Client: A glutamate on one helix of my target, an LprI family lysozyme inhibitor from Photobacterium, draws hydrogen bonds from both backbone and side chain of my nanobody. What surrounds it?

Target: MTSTDHLTQTEMNQMASDSYNRSLSKMNEIYSQLMNKLDNDQTEAYGSAQSKWIEYIEAHARSVANMYKGGSIYPLIYYSELETLVFERTARLQSELDELENIGLP

Starting nanobody: QVQLQESGGGLVQAGGSLRLSCAASGTLSNYYGAGWYRQAPGKEREFVATIFGVSLTFYADSVKGRFTISRDNAKNTVYLQMNSLKPEDTAVYYCAVSGKFRKGQRYWGQGTQVTVSS

Backbone model:
């Protein structure tokens, strides 16, 4: 008996988690490059901001997914919202990194 | 209520390409999912492609490898790139988005005709 070509909700949820983790890894690469270019005071401030931002997006994604609390689709919506927020943050961090890399260049 | 406007449909020869656009009247990131569906004459509306978040995509087997769904939140637009078109792809194509605030909150566009001639 062959398995169906149909994705189960469990499989879709895992794919959403994997997609979020890939986006998180990309963000962390850019964040690390930025942190390497900052002085000590800036490093501490950015570290605090990034930590609190992660707490914020987890809470926000829970609020979005909450309408499906207890349902099998909940993780899909949760991780998809996290991915959206991480993508937006990554664009911001990349913009700041570009500025740091180009300061003083003719 | 969000308004969705599809565009980019038309007549194309088999083997050709079309790019469908779905412009949302509101902020597209307010919707956790967006997708394309199609309905051929005399048939049920069928799933074509969906995107959740930024990059999580799923496709019907009949279009996998030929069609690509994407979204541009800055332009509030969802796209369907359709390559290697076949006469069997002839249908009205509908855009839909899924809301974040109520179960089953889904909005549909009016549709755009795609006709693939052999």

Consultant: That is target Glu83, numbering each chain sequentially rather than by an antibody scheme. It bonds to binder Val54 and Ser55 in CDR2, whose neighbours Phe52, Leu56 and Phe58 cover nonpolar target residues. In CDR3, Lys100 forms a salt bridge with target Glu81. All structures and outcomes here are computed predictions, not assay results.

Client: For the first trial, classify the effect on binding of the nanobody mutations p.Leu56Phe and p.Arg102Pro.

Consultant: Greatly decreased, by prediction. Binder Leu56 rests on target Met15 and Ala16, while binder Arg102 only grazes the site. The variant has no reliable pose. A bulky ring may not fit, or proline may distort CDR3.

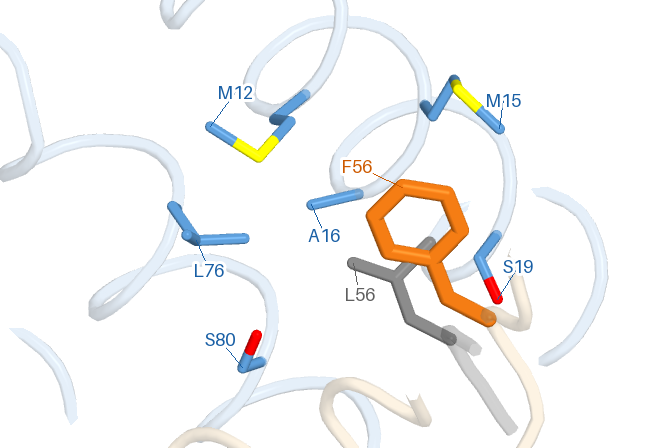
The p.Leu56Phe site, with the old side chain gray, the new one orange, and target residues including Met15 and Ala16 blue. Here and below, any dashes link polar atoms that lie close in one sampled model; the text counts only contacts that most of the models share.

Client: Does p.Leu56Pro with p.Lys100Asn weaken the binder's hold?

Consultant: Yes, the predicted hold is far weaker, with no dependable placement. Proline removes the leucine that covers target Met15 and Ala16, and neutral asparagine cannot form the salt bridge to target Glu81. Either loss could matter.

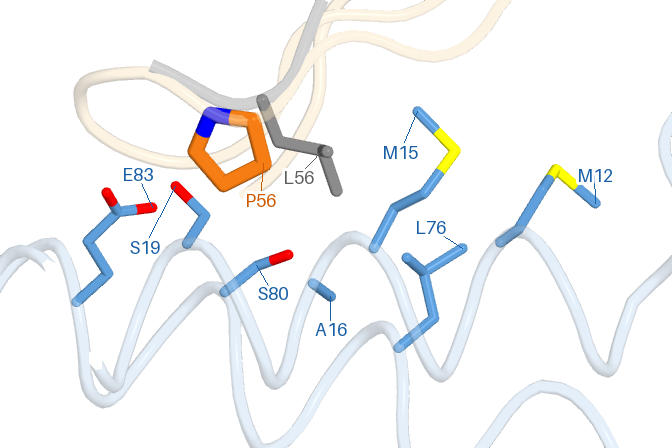
The p.Leu56Pro site beside target Met12, Met15 and Ala16.

Client: True or false: p.Phe52Lys with p.Phe58Tyr boosts affinity.

Consultant: False; predicted affinity falls sharply. Binder Phe52 lies against target Leu76, and binder Phe58 against target Leu7, Met12 and Met15. The new contacts are uncertain, but a charge and a hydroxyl plausibly suit these greasy surfaces poorly.

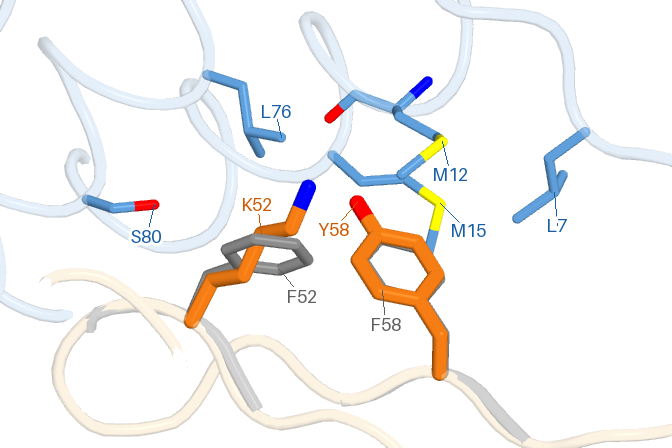
Mutations p.Phe52Lys and p.Phe58Tyr laid onto the earlier pose, near target Leu7, Met12, Met15 and Leu76.

Client: Should p.Gly53Tyr with p.Ser55Arg go into affinity maturation?

Consultant: No; the pair is expected to undermine binding badly. Binder Gly53 skims target Ser80, Glu83 and Thr84, and binder Ser55 hydrogen-bonds to target Ser19 and Glu83. No convincing complex emerges, perhaps because large side chains hold the loop off the helix.

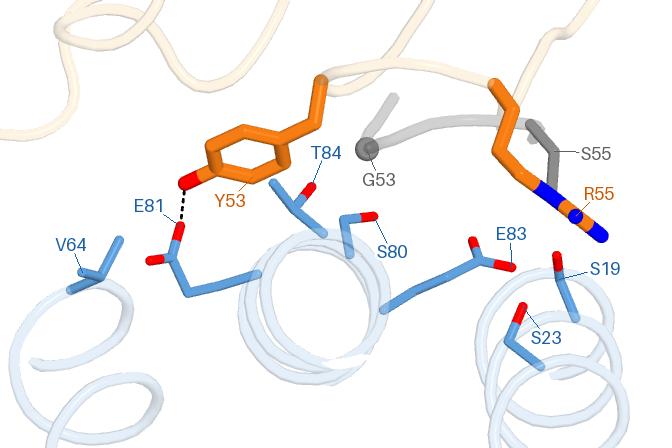
Mutations p.Gly53Tyr and p.Ser55Arg among target Ser19, Ser80, Glu83 and Thr84.

Client: Say whether p.Val54Pro with p.Phe58Ala raises binding.

Consultant: It doesn't; it lowers predicted binding and leaves the pose unresolved. Binder Val54 contacts target Thr84 and Phe87 and bonds through its backbone to Glu83. Proline lacks an amide hydrogen, which could break that bond, while alanine removes the ring covering the target's methionines.

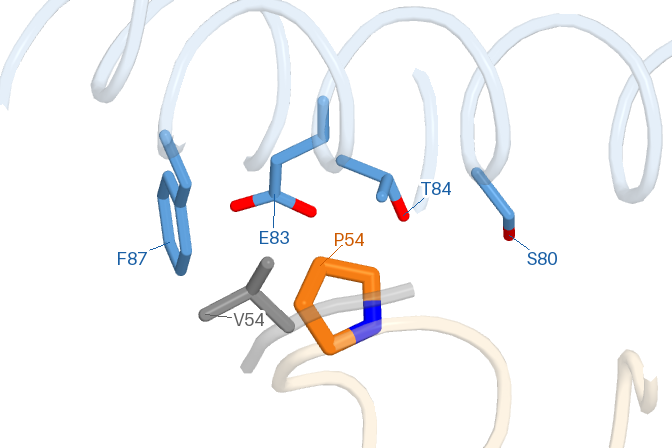
The p.Val54Pro site facing target Glu83, Thr84 and Phe87.

Client: Could p.Phe52Trp with p.Ser55Thr cost the binder some grip?

Consultant: No, the modelled grip tightens, and this becomes the running best. Binder Trp52 keeps the contact with target Leu76. Binder Thr55 retains the bonds to target Glu83 and reaches Phe87, probably through its added methyl, though the Ser19 bond is absent here. Target Met67 loses contact with binder Tyr32, but its backbone gains a hydrogen bond from binder Lys103. Neither mutation can be credited alone.

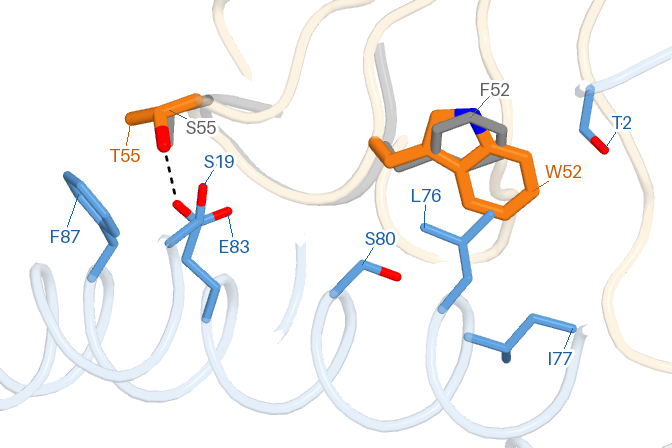
Mutations p.Phe52Trp and p.Ser55Thr with target Ser19, Leu76, Glu83 and Phe87.

Client: On that running best, how would you classify p.Gly53Pro with p.Val54Phe?

Consultant: Computed binding is greatly decreased, and the variant cannot be placed reliably. Both positions face the helix bearing target Glu83 and Phe87. Proline may bend the loop away from its backbone bond, or phenylalanine may overfill valine's space.

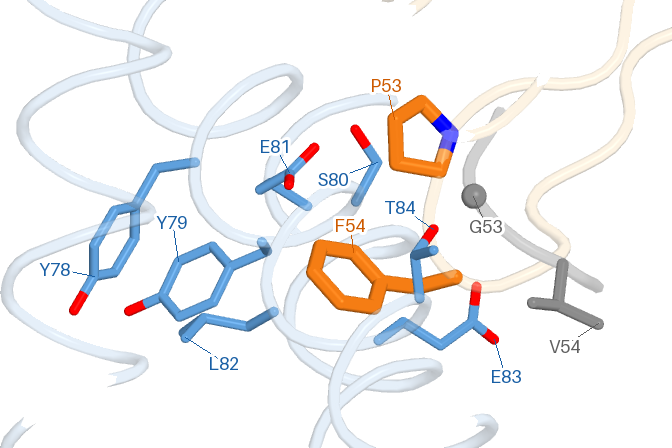
Mutations p.Gly53Pro and p.Val54Phe overlaid on the earlier pose, by target Ser80, Glu83 and Thr84.

Client: Does p.Gly53Glu with p.Leu56His reduce the hold?

Consultant: Yes, the predicted hold is much reduced. Without a trustworthy pose I can only infer why: glutamate brings bulk and like charge toward target Glu83, and histidine puts a polar ring where leucine meets target Met15 and Ala16.

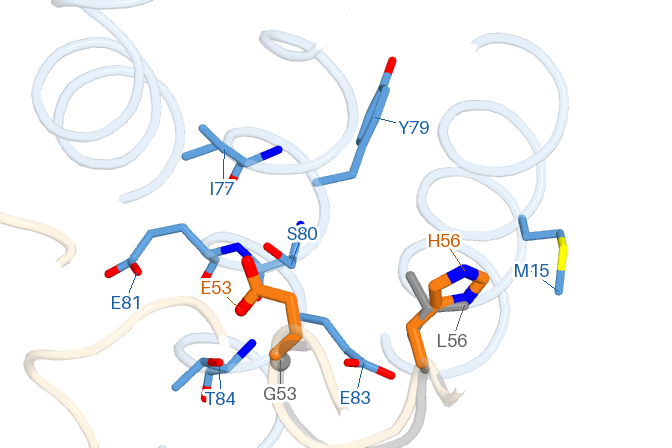
Mutations p.Gly53Glu and p.Leu56His placed on the earlier pose, near target Met15, Glu81 and Glu83.

Client: True or false: p.Tyr32Ser with p.Gly99Ala improves affinity.

Consultant: False; modelled affinity goes down. In the running best, Tyr32 of CDR1 hydrogen-bonds to target Tyr68 and leans on Ile77. Serine only brushes target Val64 and Ile77, suggesting the ring is missed. In CDR3, Ala99 shifts a faint contact from target Met67 to Tyr68. Binder Trp52 gains target Ile77, but binder Phe58 loses target Thr4, and the Lys103 bond to target Met67 disappears.

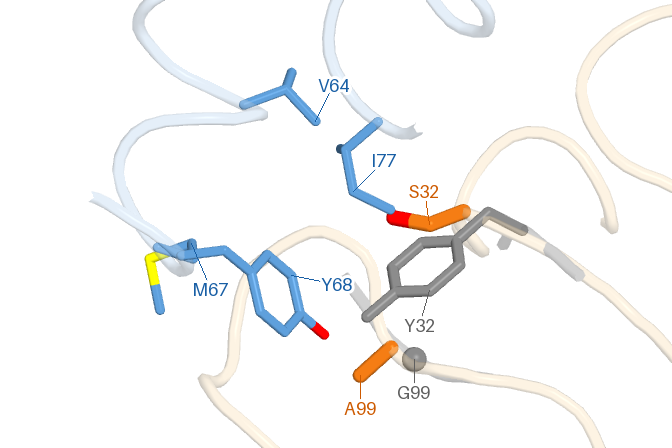
Mutations p.Tyr32Ser and p.Gly99Ala with target Val64, Met67, Tyr68 and Ile77.

Client: Should p.Tyr32Phe with p.Gly99Ser be carried forward?

Consultant: Yes; the pair is predicted to boost binding and joins the running best. Binder Phe32 gives up the hydrogen bond but sits against target Tyr68 and Ile77, while binder Ser99 just grazes Tyr68. Binder Val54 picks up target Thr84, and binder Lys103 again loses its bond. Together with the previous trial, this suggests the ring matters more than the hydroxyl, although position 99 also differs.

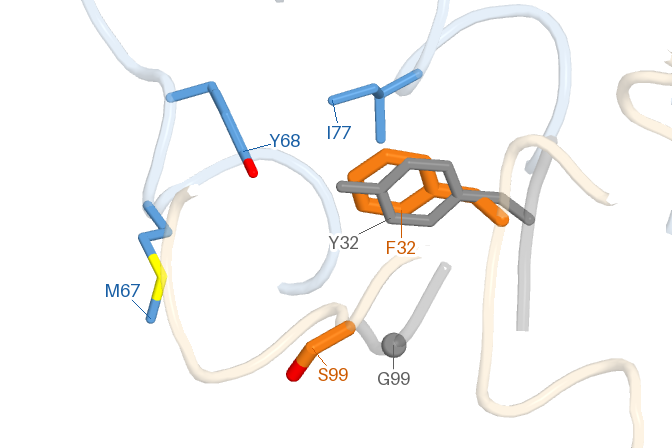
Mutations p.Tyr32Phe and p.Gly99Ser beside target Met67, Tyr68 and Ile77.

Client: Say whether p.Phe58Tyr with p.Tyr59His strengthens binding.

Consultant: It doesn't; computed binding drops. Binder Phe58 spans target Thr4, Leu7, Met12 and Met15, whereas tyrosine keeps only Met12. Binder His59 also loses a slight touch on target Thr4. The added hydroxyl may unseat the ring from this mostly nonpolar patch.

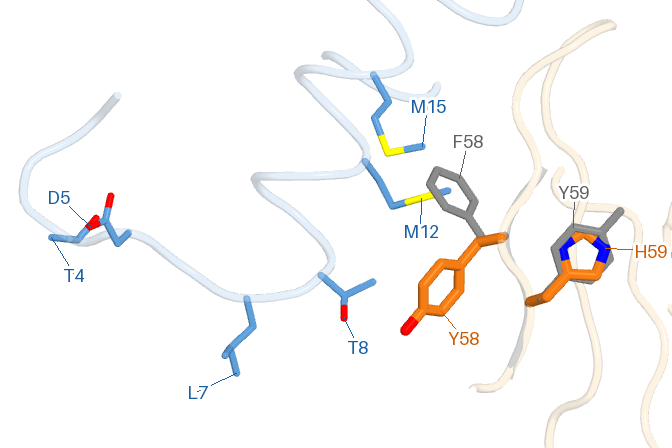
Mutations p.Phe58Tyr and p.Tyr59His near target Thr4, Leu7, Met12 and Met15.

Client: Could p.Gly53Tyr with p.Leu56Asn loosen the grip?

Consultant: Yes, the expected grip loosens greatly, and no clear binding arrangement remains. Tyrosine may crowd target Ser80 and Thr84, while asparagine, though close to leucine in size, offers a polar amide to target Met15 and Ala16.

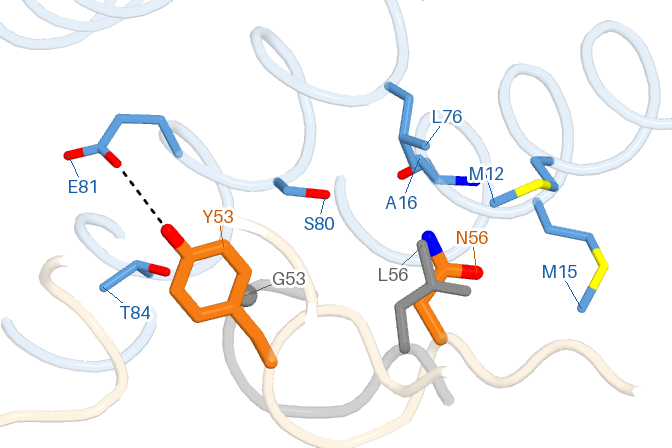
Mutations p.Gly53Tyr and p.Leu56Asn among target Met15, Ala16, Ser80 and Thr84.

Client: Classify binding after p.Gly53Leu with p.Leu56Thr.

Consultant: Sharply decreased in the prediction, with the pose in doubt. Leucine is neither charged nor aromatic, so any replacement of binder Gly53 may cost room or flexibility. However, threonine also offers target Met15 and Ala16 less nonpolar surface.

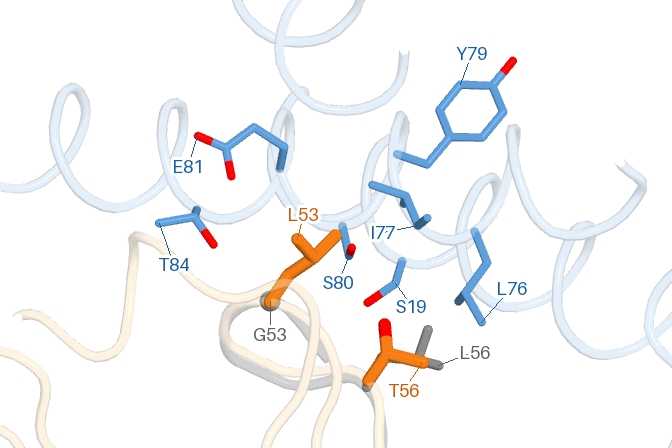
Mutations p.Gly53Leu and p.Leu56Thr superimposed on the earlier pose, with target Ser19, Leu76, Ser80 and Thr84.

Client: Does p.Gly53Tyr with p.Val54Thr lessen the hold?

Consultant: Yes, the modelled hold is far poorer, with no settled pose. Threonine keeps valine's shape but brings a hydroxyl toward target Thr84 and Phe87. That change is modest, so suspicion falls again on losing binder Gly53, without proof.

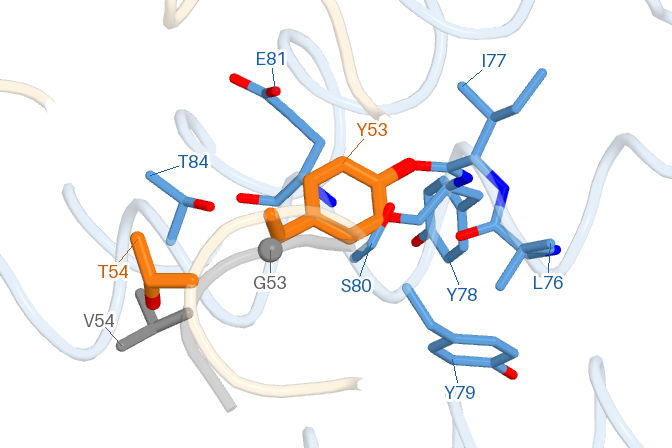
Mutations p.Gly53Tyr and p.Val54Thr set on the earlier pose, beside target Ser80, Glu81 and Thr84.

Client: True or false: p.Trp52Gln with p.Lys100Leu increases affinity.

Consultant: False; predicted affinity drops steeply, and the new contacts cannot be read reliably. Glutamine removes the ring on target Leu76. Leucine might mimic lysine's contact with target Val64, but it cannot pair with the charge of target Glu81.

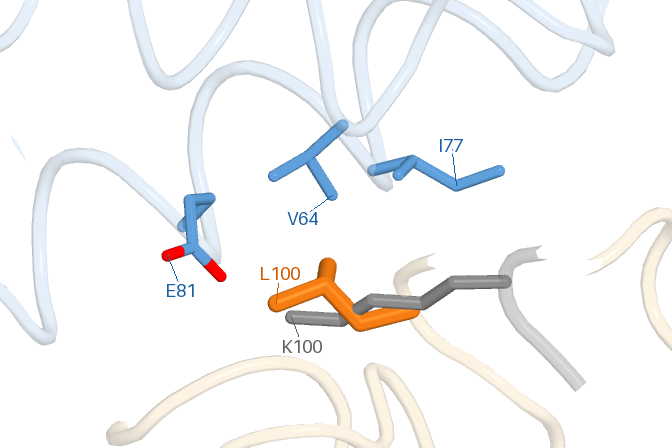
Mutation p.Lys100Leu laid onto the earlier pose, near target Val64, Ile77 and Glu81.

Client: Should p.Val54Met with p.Lys103Ile enter affinity maturation?

Consultant: No; computed binding suffers heavily. Binder Met54 keeps the backbone bond and lies against target Glu83, Thr84 and Phe87. Binder Ile103 retains target Tyr68 but loses Met67. Hydrogen bonds from binder Thr55 to target Ser19 and binder Gly104 to target Tyr68 vanish, as does framework Phe47's contact with target Thr4. Both loops may be sitting less well.

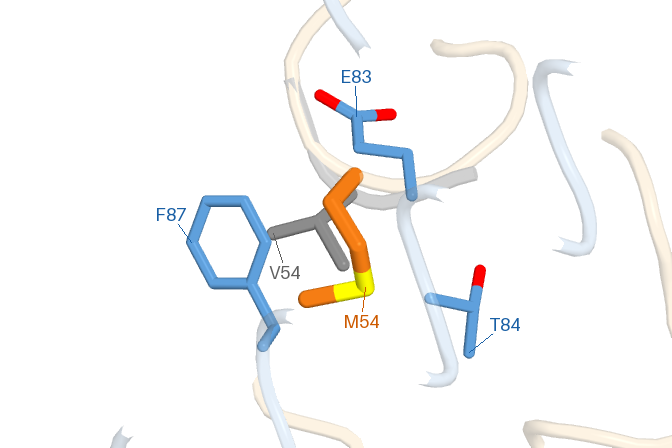
The p.Val54Met site against target Glu83, Thr84 and Phe87.

Client: Say whether p.Tyr59Leu with p.Phe101Val raises binding.

Consultant: It doesn't; predicted binding is about flat, so the running best stands. Before and after, binder position 59 only skims the target's N-terminus and position 101 its Met67, which may explain the tolerance. Binder Lys103 regains its bond to target Met67, while binder Phe47 loses target Ser3.

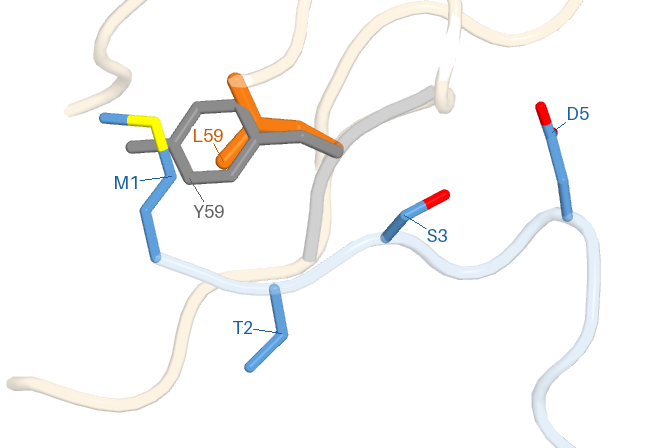
The p.Tyr59Leu site near target Met1, Thr2, Ser3 and Asp5.

Client: Could p.Ala34Leu with p.Leu56Ile cost some grip?

Consultant: No, the predicted grip tightens, making this the running best. Where leucine meets target Met15 and Ala16, binder Ile56 meets Ala16, Ser19, Ser80 and Glu83. Binder Phe58 trades target Thr4 for Leu76, and binder Val54 loses target Thr84. Isoleucine's earlier branch may fit better between the helices. Leu34 in CDR1, like alanine, makes no steady target contact, but could help indirectly.

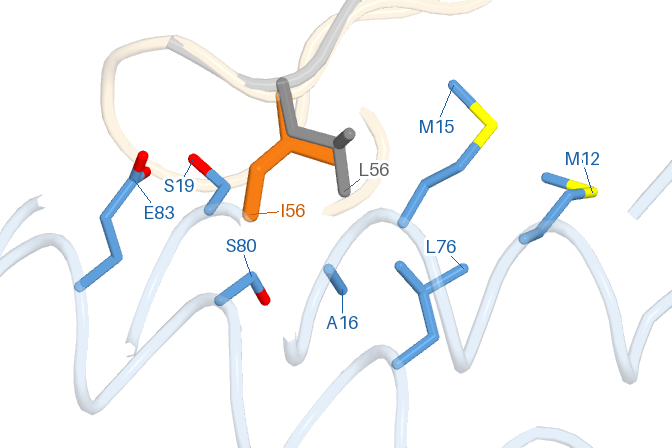
The p.Leu56Ile site among target Ala16, Ser19, Ser80 and Glu83.

Client: Which design is best overall?

Consultant: That one, predicted to bind far better than the start. It carries p.Tyr32Phe, p.Ala34Leu, p.Phe52Trp, p.Ser55Thr, p.Leu56Ile and p.Gly99Ser.

Final nanobody: QVQLQESGGGLVQAGGSLRLSCAASGTLSNYFGLGWYRQAPGKEREFVATIWGVTITFYADSVKGRFTISRDNAKNTVYLQMNSLKPEDTAVYYCAVSSKFRKGQRYWGQGTQVTVSS

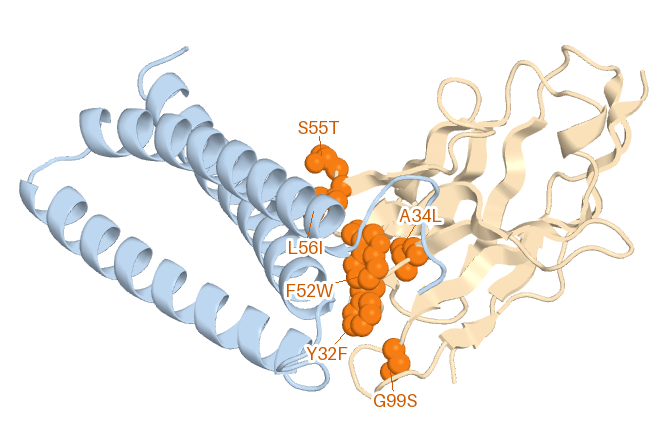
The whole final complex, with the target pale blue, the binder pale orange, and side chains that differ from the start as orange spheres.

Client: What does this target want from a binder?

Consultant: The predictions favor a CDR2 fitted closely around target Glu83: glycine at 53, valine at 54 with its backbone bond, and a small hydroxyl side chain at 55, threonine in the best design. Around these they favor nonpolar cover, with binder Trp52 on target Leu76 and Ile77, binder Ile56 between the helices, and binder Phe58 on target Leu7, Met12, Met15 and Leu76.

Beyond CDR2, they favor a ring at binder position 32 against target Tyr68 and Ile77, binder Lys100 paired with target Glu81, and binder Lys103 and Gly104 holding target Met67 and Tyr68. Binder positions 59 and 101 look more forgiving.

Since mutations come in pairs, each preference is an inference. On that footing, the predictions argue against bulk at 53, proline within 53 to 56, polar or aromatic residues at 56, a hydroxyl on the ring at 58, and giving up the rings at 32, 52 and 58 or either CDR3 lysine.